# A nanobody interface on a RelE/ParE family toxin

The nanobody covers the N-terminal strand and two neighbouring helices of its target, a bacterial RelE/ParE family toxin from a type II toxin-antitoxin system. This surface mixes exposed backbone, hydrophobic side chains and charges of both signs. All structures and effects on binding here come from computation, not experiment.

Target sequence: MVQVHISRPAEADLEHIFAVSLERWGEDGRARYLALVKAAFHAIASDPKGPTTRDRSALLAGTRSLHLRHVPGDHRVRDPVHVIFYRAGRASVEIVRVLHERMDPGDHLPRPSSRRRARRR

Starting nanobody: QLQLVESGGGLVQAGGSLRLSCTASGSTSRMGWFRQGPGKEREFVASIFISIGLDWYADSVKGRFTISRDNAKNTLYLQMNSLKSEDTAVYYCAAVAWSSDTARLSHWGKGTRVTVSS

A model of the two together, with the target as the first chain:
């Protein structure tokens, strides 16, 4: 059975997402969003290259994504806006980031020292 | 240095229950349980991502085992119900972190033995 690992940056992403969910929709809303994320991890673990996932290798080698709106089942979350970025190995799945759909993933995925983005006006 | 101390193992009849405990000596954001049965490789049992409250289970224990944490006592629990002979193993508490950018760091307890007899 495939293990799921969550990177430190992805854990921080989820902490922020759930804090916002709690503030906006209370504990019930946070619980529903947590359940949706968990269902997404199950979907990824069951079929890492399933039809609702996207190849993101152009951004970071071996990376795929799953948008939460494509998670099957009745999760009772209206209009989820986050995208899970992950890598699938032989025996595990690593959750790399969990980003808002409006963010540019190229600015937020892990980078070796060979690439940087400096923004100047 | 992080230290992990397990307790609660023992002999139990099939269908019975046990609760394992693991006390951490320092801060951790991720904890879990692994087990190694006779003649088998170590396998994942359950984990909890403390800061986000997400629990994750191996299929073989789902619905029978429950992972939880008492943050005030810095203690991780594994409630094991409806035990089967196949659950006989040494159970290890682990604090594990993975990242694509960093060295994998894990810390393991010495283990606590669970024996399920018929």
């Amino acid at each position: 059975m495939v293990q799921v690992h969550i990177s430190r940056p992805a854990e921080a992403d989820l902490e922020h997402i759930f804090a916002v969910s709690l503030e906006r929709w209370g504990e019930d809303g946070r619980a529903r969003y947590l359940a949706l994320v968990k269902a997404a991890f199950h979907a990824i673990a069951s079929d890492p290259k399933g039809p609702t996932t996207r190849d993101r290798s152009a951004l970071l080698a071996g990376t795929r994504s799953l948008h939460l709106r494509h998670v099957p089942g009745d999760h009772r979350v209206r209009d989820p806006v986050h995208v899970i970025f992950y890598r699938a190995g032989r025996a595990s799945v690593e959750i790399v980031r969990v980003l808002h759909e409006r963010m540019d993933p190229g600015d937020h995925l892990p980078r070796p020292s060979s690439r940087r983005r400096a923004r100047r006006r | 240095q992080l230290q992990l101390v397990e307790s609660g193992g023992g002999l139990v009849q099939a269908g019975g229950s046990l609760r394992l405990s693991c006390t951490a000596s320092g801060s951790t954001s991720r904890m879990g349980w692994f087990r190694q049965g006779p003649g088998k490789e170590r396998e994942f049992v359950a984990s909890i991502f403390i800061s986000i409250g997400l629990d994750w289970y191996a299929d073989s224990v789902k619905g029978r085992f429950t992972i939880s944490r008492d943050n005030a006592k810095n203690t991780l629990y594994l409630q094991m119900n409806s035990l089967k002979s196949e659950d006989t193993a040494v159970y290890y508490c682990a604090a594990v972190a993975w990242s694509s950018d960093t060295a994998r760091l894990s810390h393991w307890g010495k283990g606590t033995r669970v024996t399920v007899s018929s």

Residues are numbered sequentially along each chain, not by an antibody scheme. Each trial edits the best design so far and is compared with it.

## The helical face and the strand beside it

Trial 1 makes Asp55→Tyr, and predicted binding is weaker. Binder Asp55 holds target Lys38 through a salt bridge and a backbone hydrogen bond, whereas tyrosine only grazes it. The lysine probably needs a charged partner more than an aromatic one.

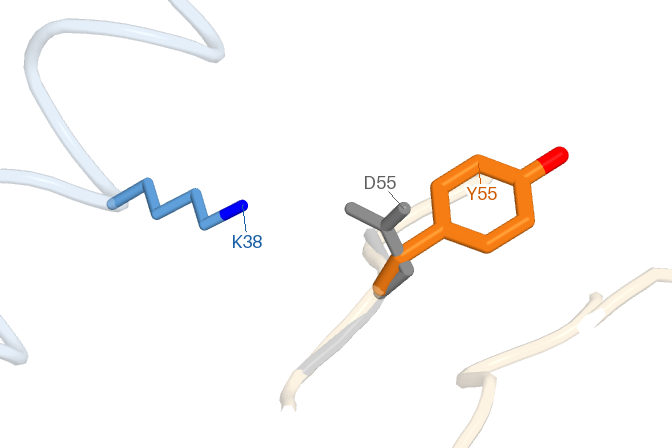
Asp55→Tyr beside target Lys38, with the old side chain gray, the new one orange and the target residue blue. Dashes in these pictures mark polar contacts in a single prediction; the text counts only contacts that most of the models share.

Trial 2 combines Arg30→Lys with Trp56→Phe and gives a much poorer predicted binder. Binder Arg30 bonds to the target's Ile6 backbone and Glu11, while Trp56 lies against target Val4, Phe41 and His42. Both edits are conservative, yet the variant cannot be placed reliably on the target, and their effects cannot be separated.

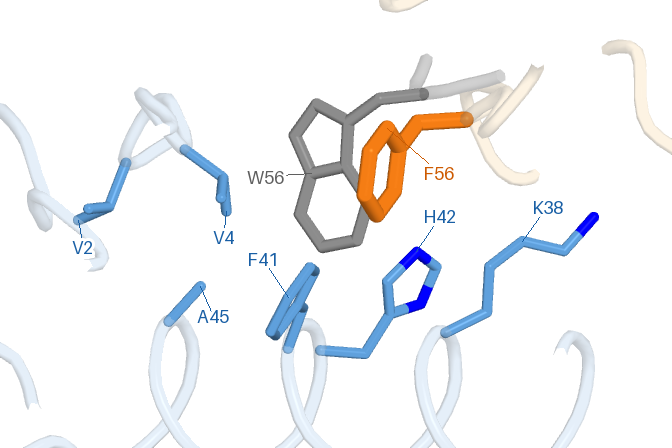
Trp56→Phe among target Val4, Phe41, His42 and Ala45.

In trial 3, Arg30→Tyr with Asp101→Leu lowers predicted affinity. Tyr30 hydrogen-bonds to the backbone of target Val4 instead of Ile6 and gives up the Glu11 salt bridge. Leu101 reaches target Pro110, where aspartate has no lasting partner. Binder Ser51 gains packing with target Glu11, and binder Asp59 leaves target Met1. The gains apparently fail to cover the losses.

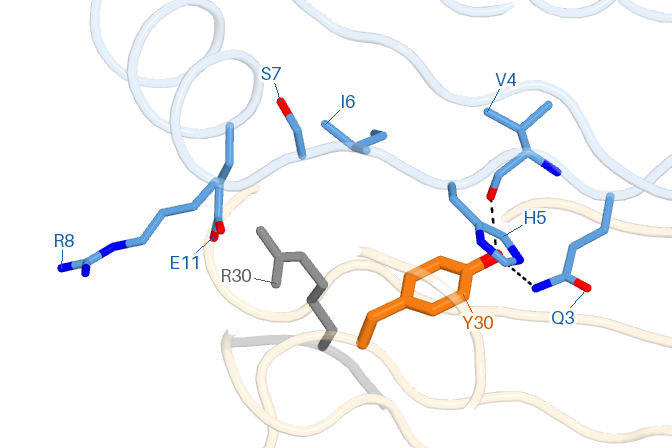
Arg30→Tyr near target Val4, Ile6, Arg8 and Glu11.

Trial 4, Trp56→Lys, is predicted to be strongly deleterious. No dependable pose emerges, so the lysine's contacts are unknown. A flexible, charged chain is probably a poor substitute for the broad indole ring that covers target Val4, Phe41 and His42.

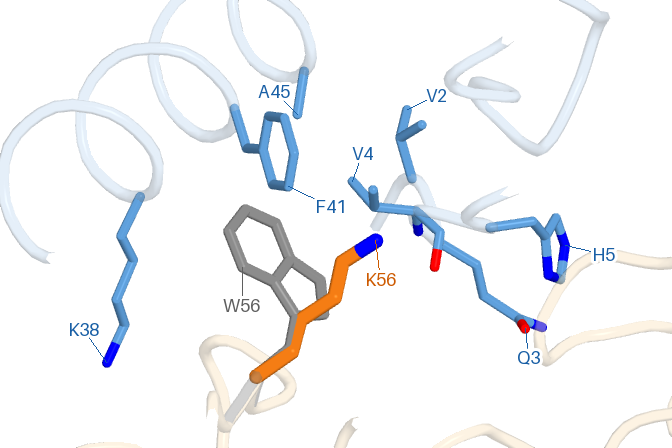
Trp56→Lys, with the variant laid onto the earlier pose, near target Val4, Lys38 and Phe41.

## The glutamate-bearing helix and the rim at target Arg8

Trial 5 introduces Ser100→Asp, which is predicted to be neutral. Serine makes no persistent contact, while Asp100 forms a backbone hydrogen bond with target Arg8. Meanwhile binder Arg30 moves away from that like charge but loses its bonds to target Ile6 and Glu11. These changes may cancel, and the edit is not kept.

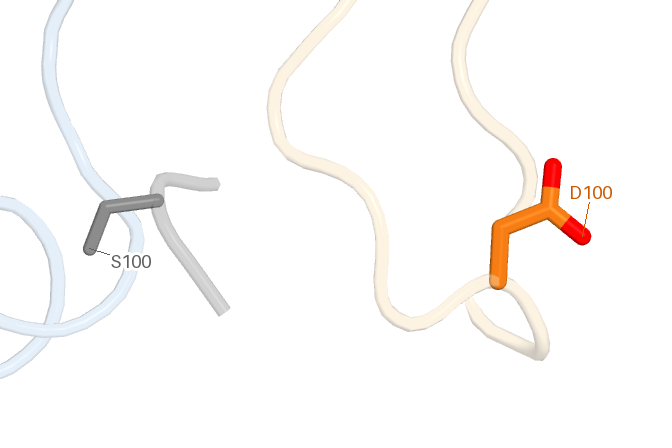
Ser100→Asp, with the old binder laid onto the new pose and no target residue close enough to draw.

Trial 6 pairs Ile52→Val with Ser100→Pro, and the predicted effect is negative. Binder Ile52 rests on target Leu14, Glu15 and Phe18, while Ser100 has no regular partner. Valine offers less surface and proline restricts the loop. Either could matter, but the variant's placement is too uncertain to tell.

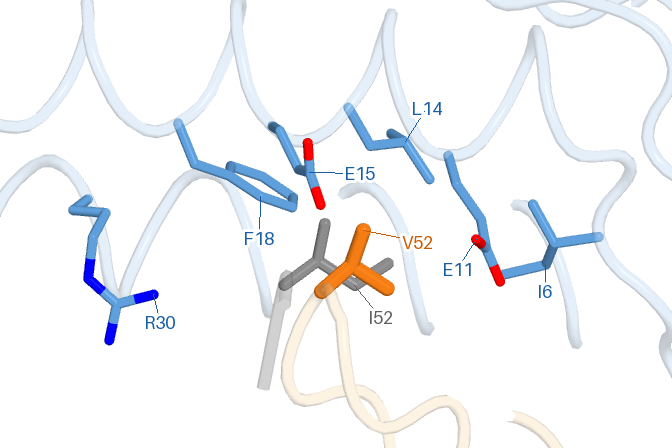
Ile52→Val beside target Leu14, Glu15 and Phe18.

With Ser100→Asn in trial 7, predicted affinity is essentially unchanged. Neither residue engages the target consistently. Binder Arg30 no longer sits close to target Arg8, with no evident benefit, and serine stays.

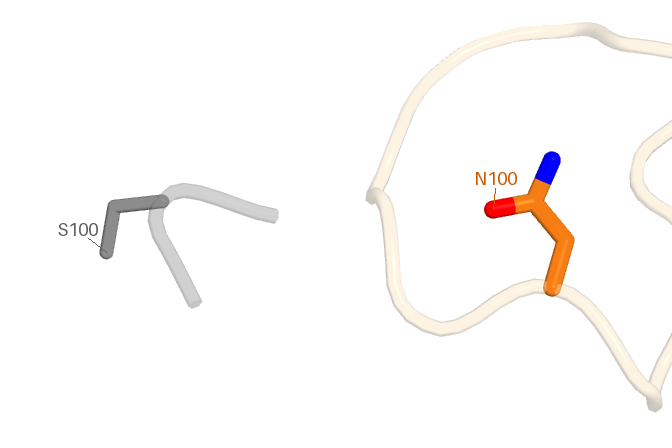
Ser100→Asn, with the old binder laid onto the new pose and no target residue within drawing range.

Trial 8 makes Ile52→Trp, and predicted binding is far weaker. Isoleucine fits against target Leu14, Glu15 and Phe18, but the tryptophan variant has no trustworthy pose. The fused rings may be too large or awkwardly shaped for this stretch of helix.

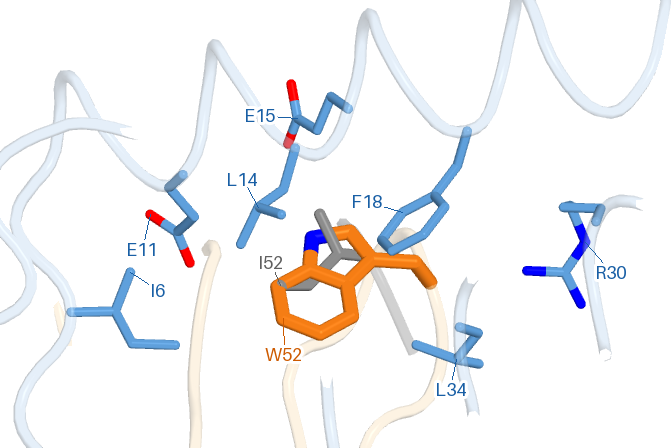
Ile52→Trp among target Leu14, Glu15, Phe18 and Leu34.

Trial 9, Arg30→Pro, yields a better predicted binder. Proline has no sustained contact, so the arginine's bonds to target Ile6 and Glu11 disappear, along with its closeness to target Arg8. Relief of charge repulsion may contribute, but that closeness also vanishes without benefit in trials 3, 5 and 7, so the contacts do not fully explain the gain. Pro30 is carried forward.

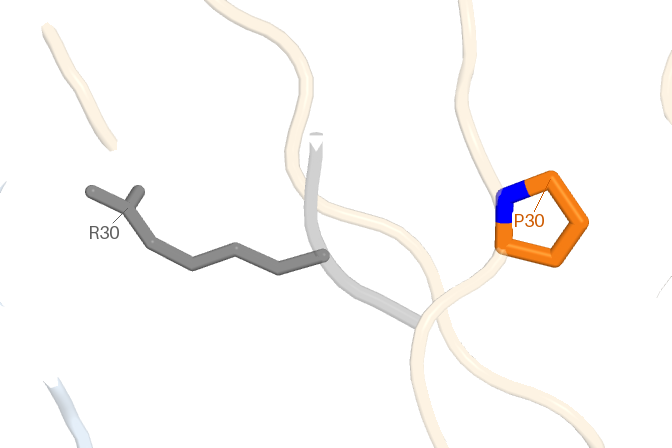
Arg30→Pro, with the old binder laid onto the new pose and no target residue near enough to show.

## Between the strand and the helices

In trial 10, Phe49→Leu makes predicted affinity much lower. Leucine keeps the phenylalanine's contact with target Ile6 and adds Glu11, but binder Trp56 loses a hydrogen bond to the backbone of target Val2. The aromatic ring may help seat the surrounding interface as well as cover Ile6.

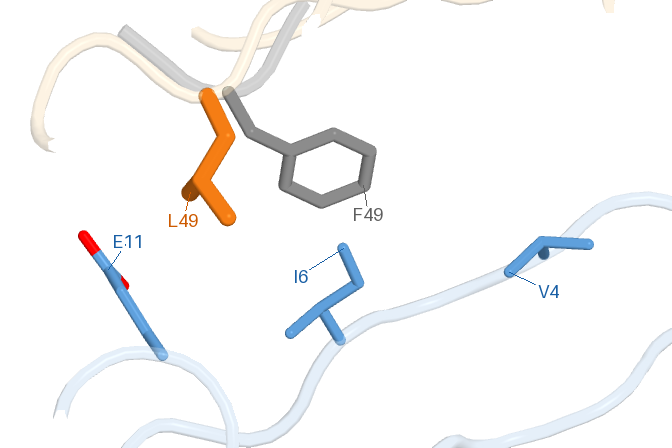
Phe49→Leu beside target Val4, Ile6 and Glu11.

Trial 11 makes Ser47→Gly, with a strongly negative predicted effect. Binder Ser47 only brushes target Val4, yet the glycine variant cannot be positioned with confidence. So slight a contact does not account for the loss. Glycine may loosen the binder strand leading to Phe49.

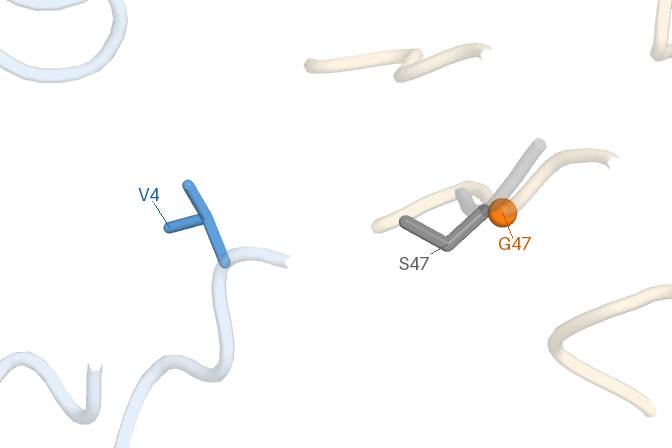
Ser47→Gly next to target Val4.

Trial 12 joins Phe49→Leu with Ile52→Phe and is predicted to be deleterious. Leu49 now meets target Val4 and Phe41 as well as Ile6. Phe52 keeps the packing on target Leu14, Glu15 and Phe18 but lacks the backbone hydrogen bond that Ile52 makes to the target's Arg30. Binder Trp98 also reaches target Ser7. The loss is smaller than with Leu49 alone, suggesting that Phe52 partly compensates.

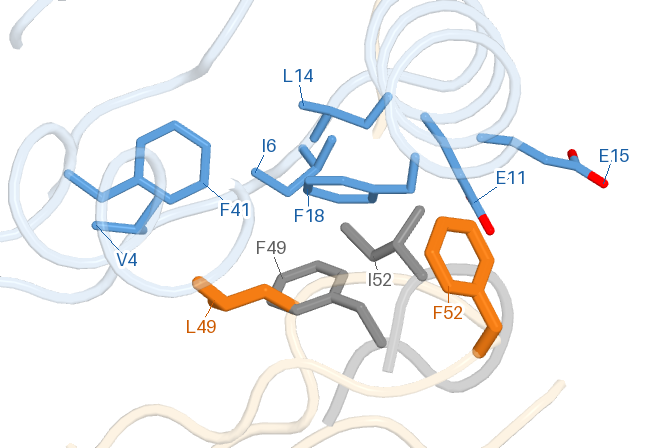
Ile52→Phe and Phe49→Leu with target Val4, Ile6, Leu14, Phe18 and Phe41.

With Ser51→Lys in trial 13, predicted binding is stronger. Serine hydrogen-bonds to target Glu11 and Glu15, while lysine keeps only the packing against them. Elsewhere, binder Trp98 gains contact with target Ile6 and Ser7, and binder Asp101 with target Pro9. A positive charge plausibly suits the two glutamates, although no salt bridge appears in this model. Lys51 joins Pro30 in the best design so far.

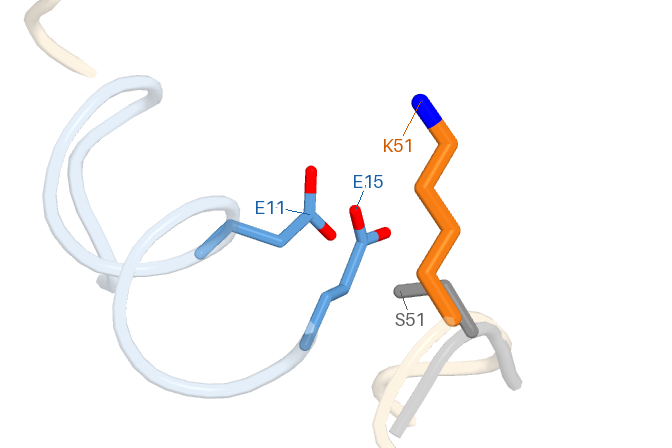
Ser51→Lys beside target Glu11 and Glu15.

## The strand edge and the turn into the helix

Trial 14 combines Asp101→Pro with Ala103→Thr and leaves predicted binding about the same. Binder Asp101 shares a backbone-to-backbone hydrogen bond with target Arg8 and leans on Pro9, whereas proline only skims Arg8. Thr103 loses the alanine's faint contact with target His5 and Ile6, and binder Trp98 leaves Ile6. The contacts do not show why these losses cost so little. Neither edit is kept.

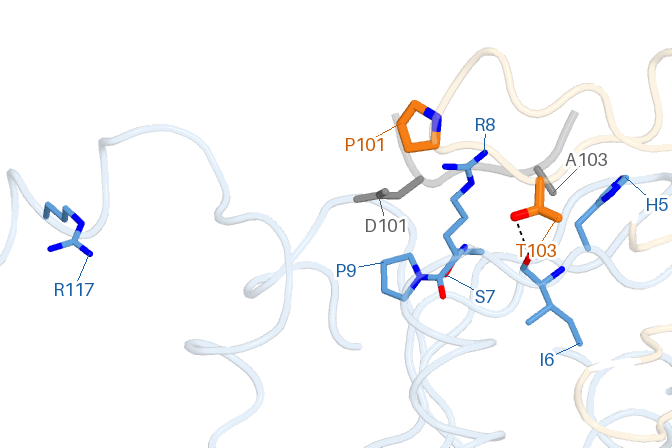
Ala103→Thr and Asp101→Pro near target His5, Ile6, Arg8 and Pro9.

Trial 15 combines Pro30→Arg with Ala103→Thr, and predicted affinity is much higher. Where proline has no steady partner, binder Arg30 hydrogen-bonds to target Gln3, His5 and the Val4 backbone, a different set from its starting partners. Thr103 goes beyond the alanine's light touch, bonding to the target's Ile6 backbone and packing against Ile6 and Arg8.

The rest of the interface shifts too. Binder Ser29 bonds to target Arg8, binder Lys51 comes near that like charge, and the Ile52 backbone bonds to the target's Arg30. Binder Phe34 and Trp56 lose packing with target Gln3 and Met1 respectively, and Asp55 loses its backbone bond to target Lys38. Hydrogen bonding along the strand plausibly drives the gain, though neither edit can be credited alone. Both are carried forward.

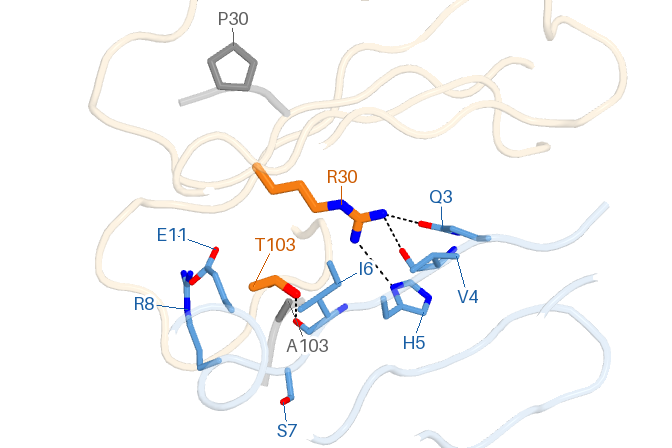
Ala103→Thr and Pro30→Arg, with the old binder laid onto the new pose, along target Gln3, Val4, His5, Ile6 and Arg8.

Trial 16, Ser29→Tyr, gives a far poorer predicted binder. The serine's hydrogen bond to target Arg8 gives way to glancing contact with Arg8 and Glu11. Binder Lys51 moves away from Arg8 and loses its packing and salt bridge with Glu11. The rigid ring probably disturbs this polar cluster.

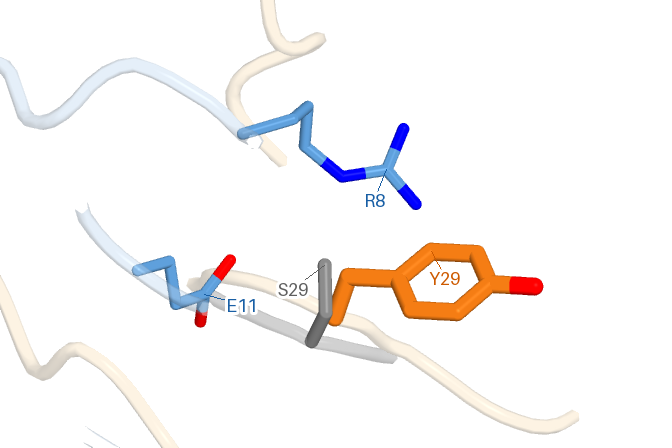
Ser29→Tyr beside target Arg8 and Glu11.

In trial 17, Thr102→Glu is predicted to be highly deleterious. Both residues make a backbone hydrogen bond with target Arg8, and glutamate adds no salt bridge. Binder Thr103 gains packing with target Ser7 but loses its bond to the Ile6 backbone, and Lys51 loses its salt bridge with target Glu11. The harm seems indirect, perhaps through a shift of the loop.

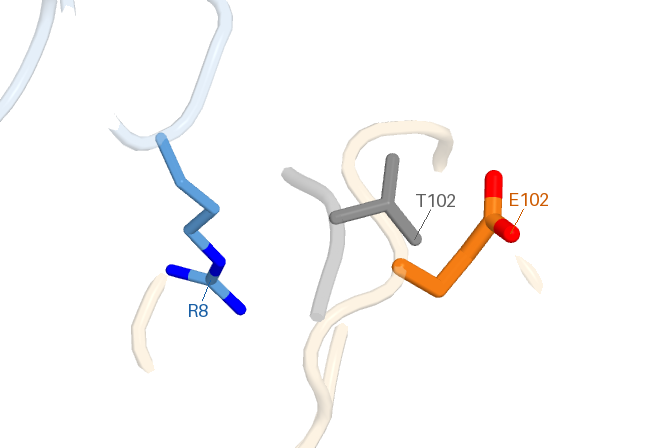
Thr102→Glu next to target Arg8.

Trial 18 makes Ser29→Arg, and the predicted effect is neutral. In place of the serine's bond to target Arg8, arginine lies against that like charge, bonds to the Ile6 backbone and pairs with Glu11. Binder Lys51 switches its salt bridge from target Glu11 to Glu15, and Thr103 gains a bond to target His5. Binder Arg30, however, loses its bonds to target Gln3 and Val4. The exchange appears even, and Ser29 stays.

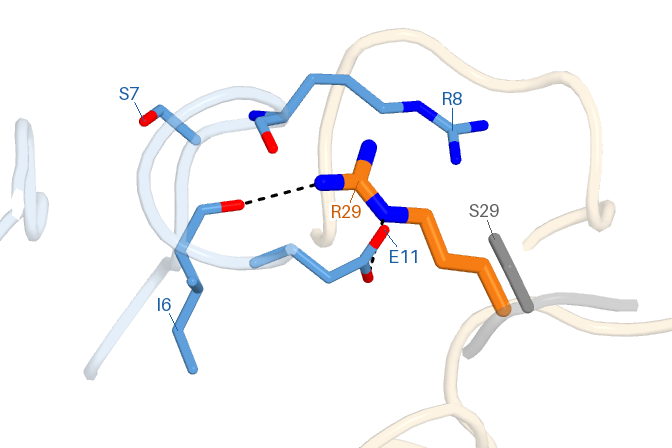
Ser29→Arg near target Ile6, Ser7, Arg8 and Glu11.

## The whole interface

The best design overall comes from trial 15. With Arg30 restored, it differs from the start only by Ser51→Lys and Ala103→Thr. It is a much better predicted binder than the start, and its interface is modelled with confidence.

Final nanobody: QLQLVESGGGLVQAGGSLRLSCTASGSTSRMGWFRQGPGKEREFVASIFIKIGLDWYADSVKGRFTISRDNAKNTLYLQMNSLKSEDTAVYYCAAVAWSSDTTRLSHWGKGTRVTVSS

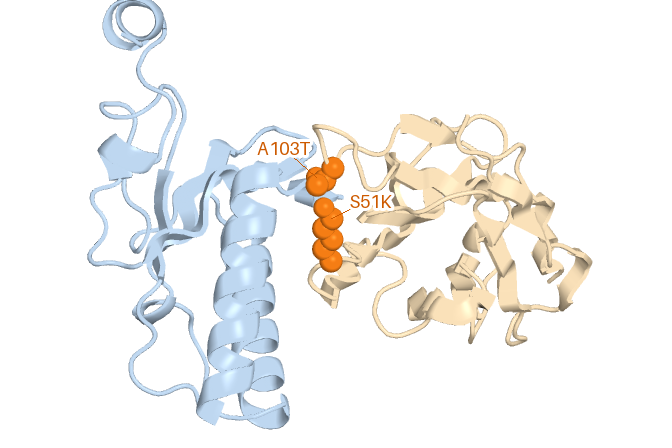
The final complex, with the target pale blue, the binder pale orange and the side chains that differ from the start as orange spheres.

The predictions favor a binder with a closely fitted hydrophobic centre. This means tryptophan at 56 over target Val4, Phe41, His42 and Ala45, phenylalanine at 49 against His5 and Ile6, and isoleucine at 52 on Leu14, Glu15 and Phe18. Around that centre they favor complementary charges, with binder Asp55 facing target Lys38 and binder Lys51 facing target Glu11 and Glu15.

Along the target's strand they favor hydrogen-bonding side chains, here Arg30 and Thr103 together. Target Arg8 is held by binder Ser29 and by backbone hydrogen bonds from binder residues 97, 98, 100 and 102, and adding an acid at 100 or 102 brings no predicted gain.

The edits to avoid in the binder, on these predictions, are lysine at 56, leucine at 49, tryptophan at 52, tyrosine at 29 or 55, glycine at 47 and glutamate at 102. Several of these cost bonds at other positions, so a side chain is best judged by what happens to its neighbours as well as by its own contacts.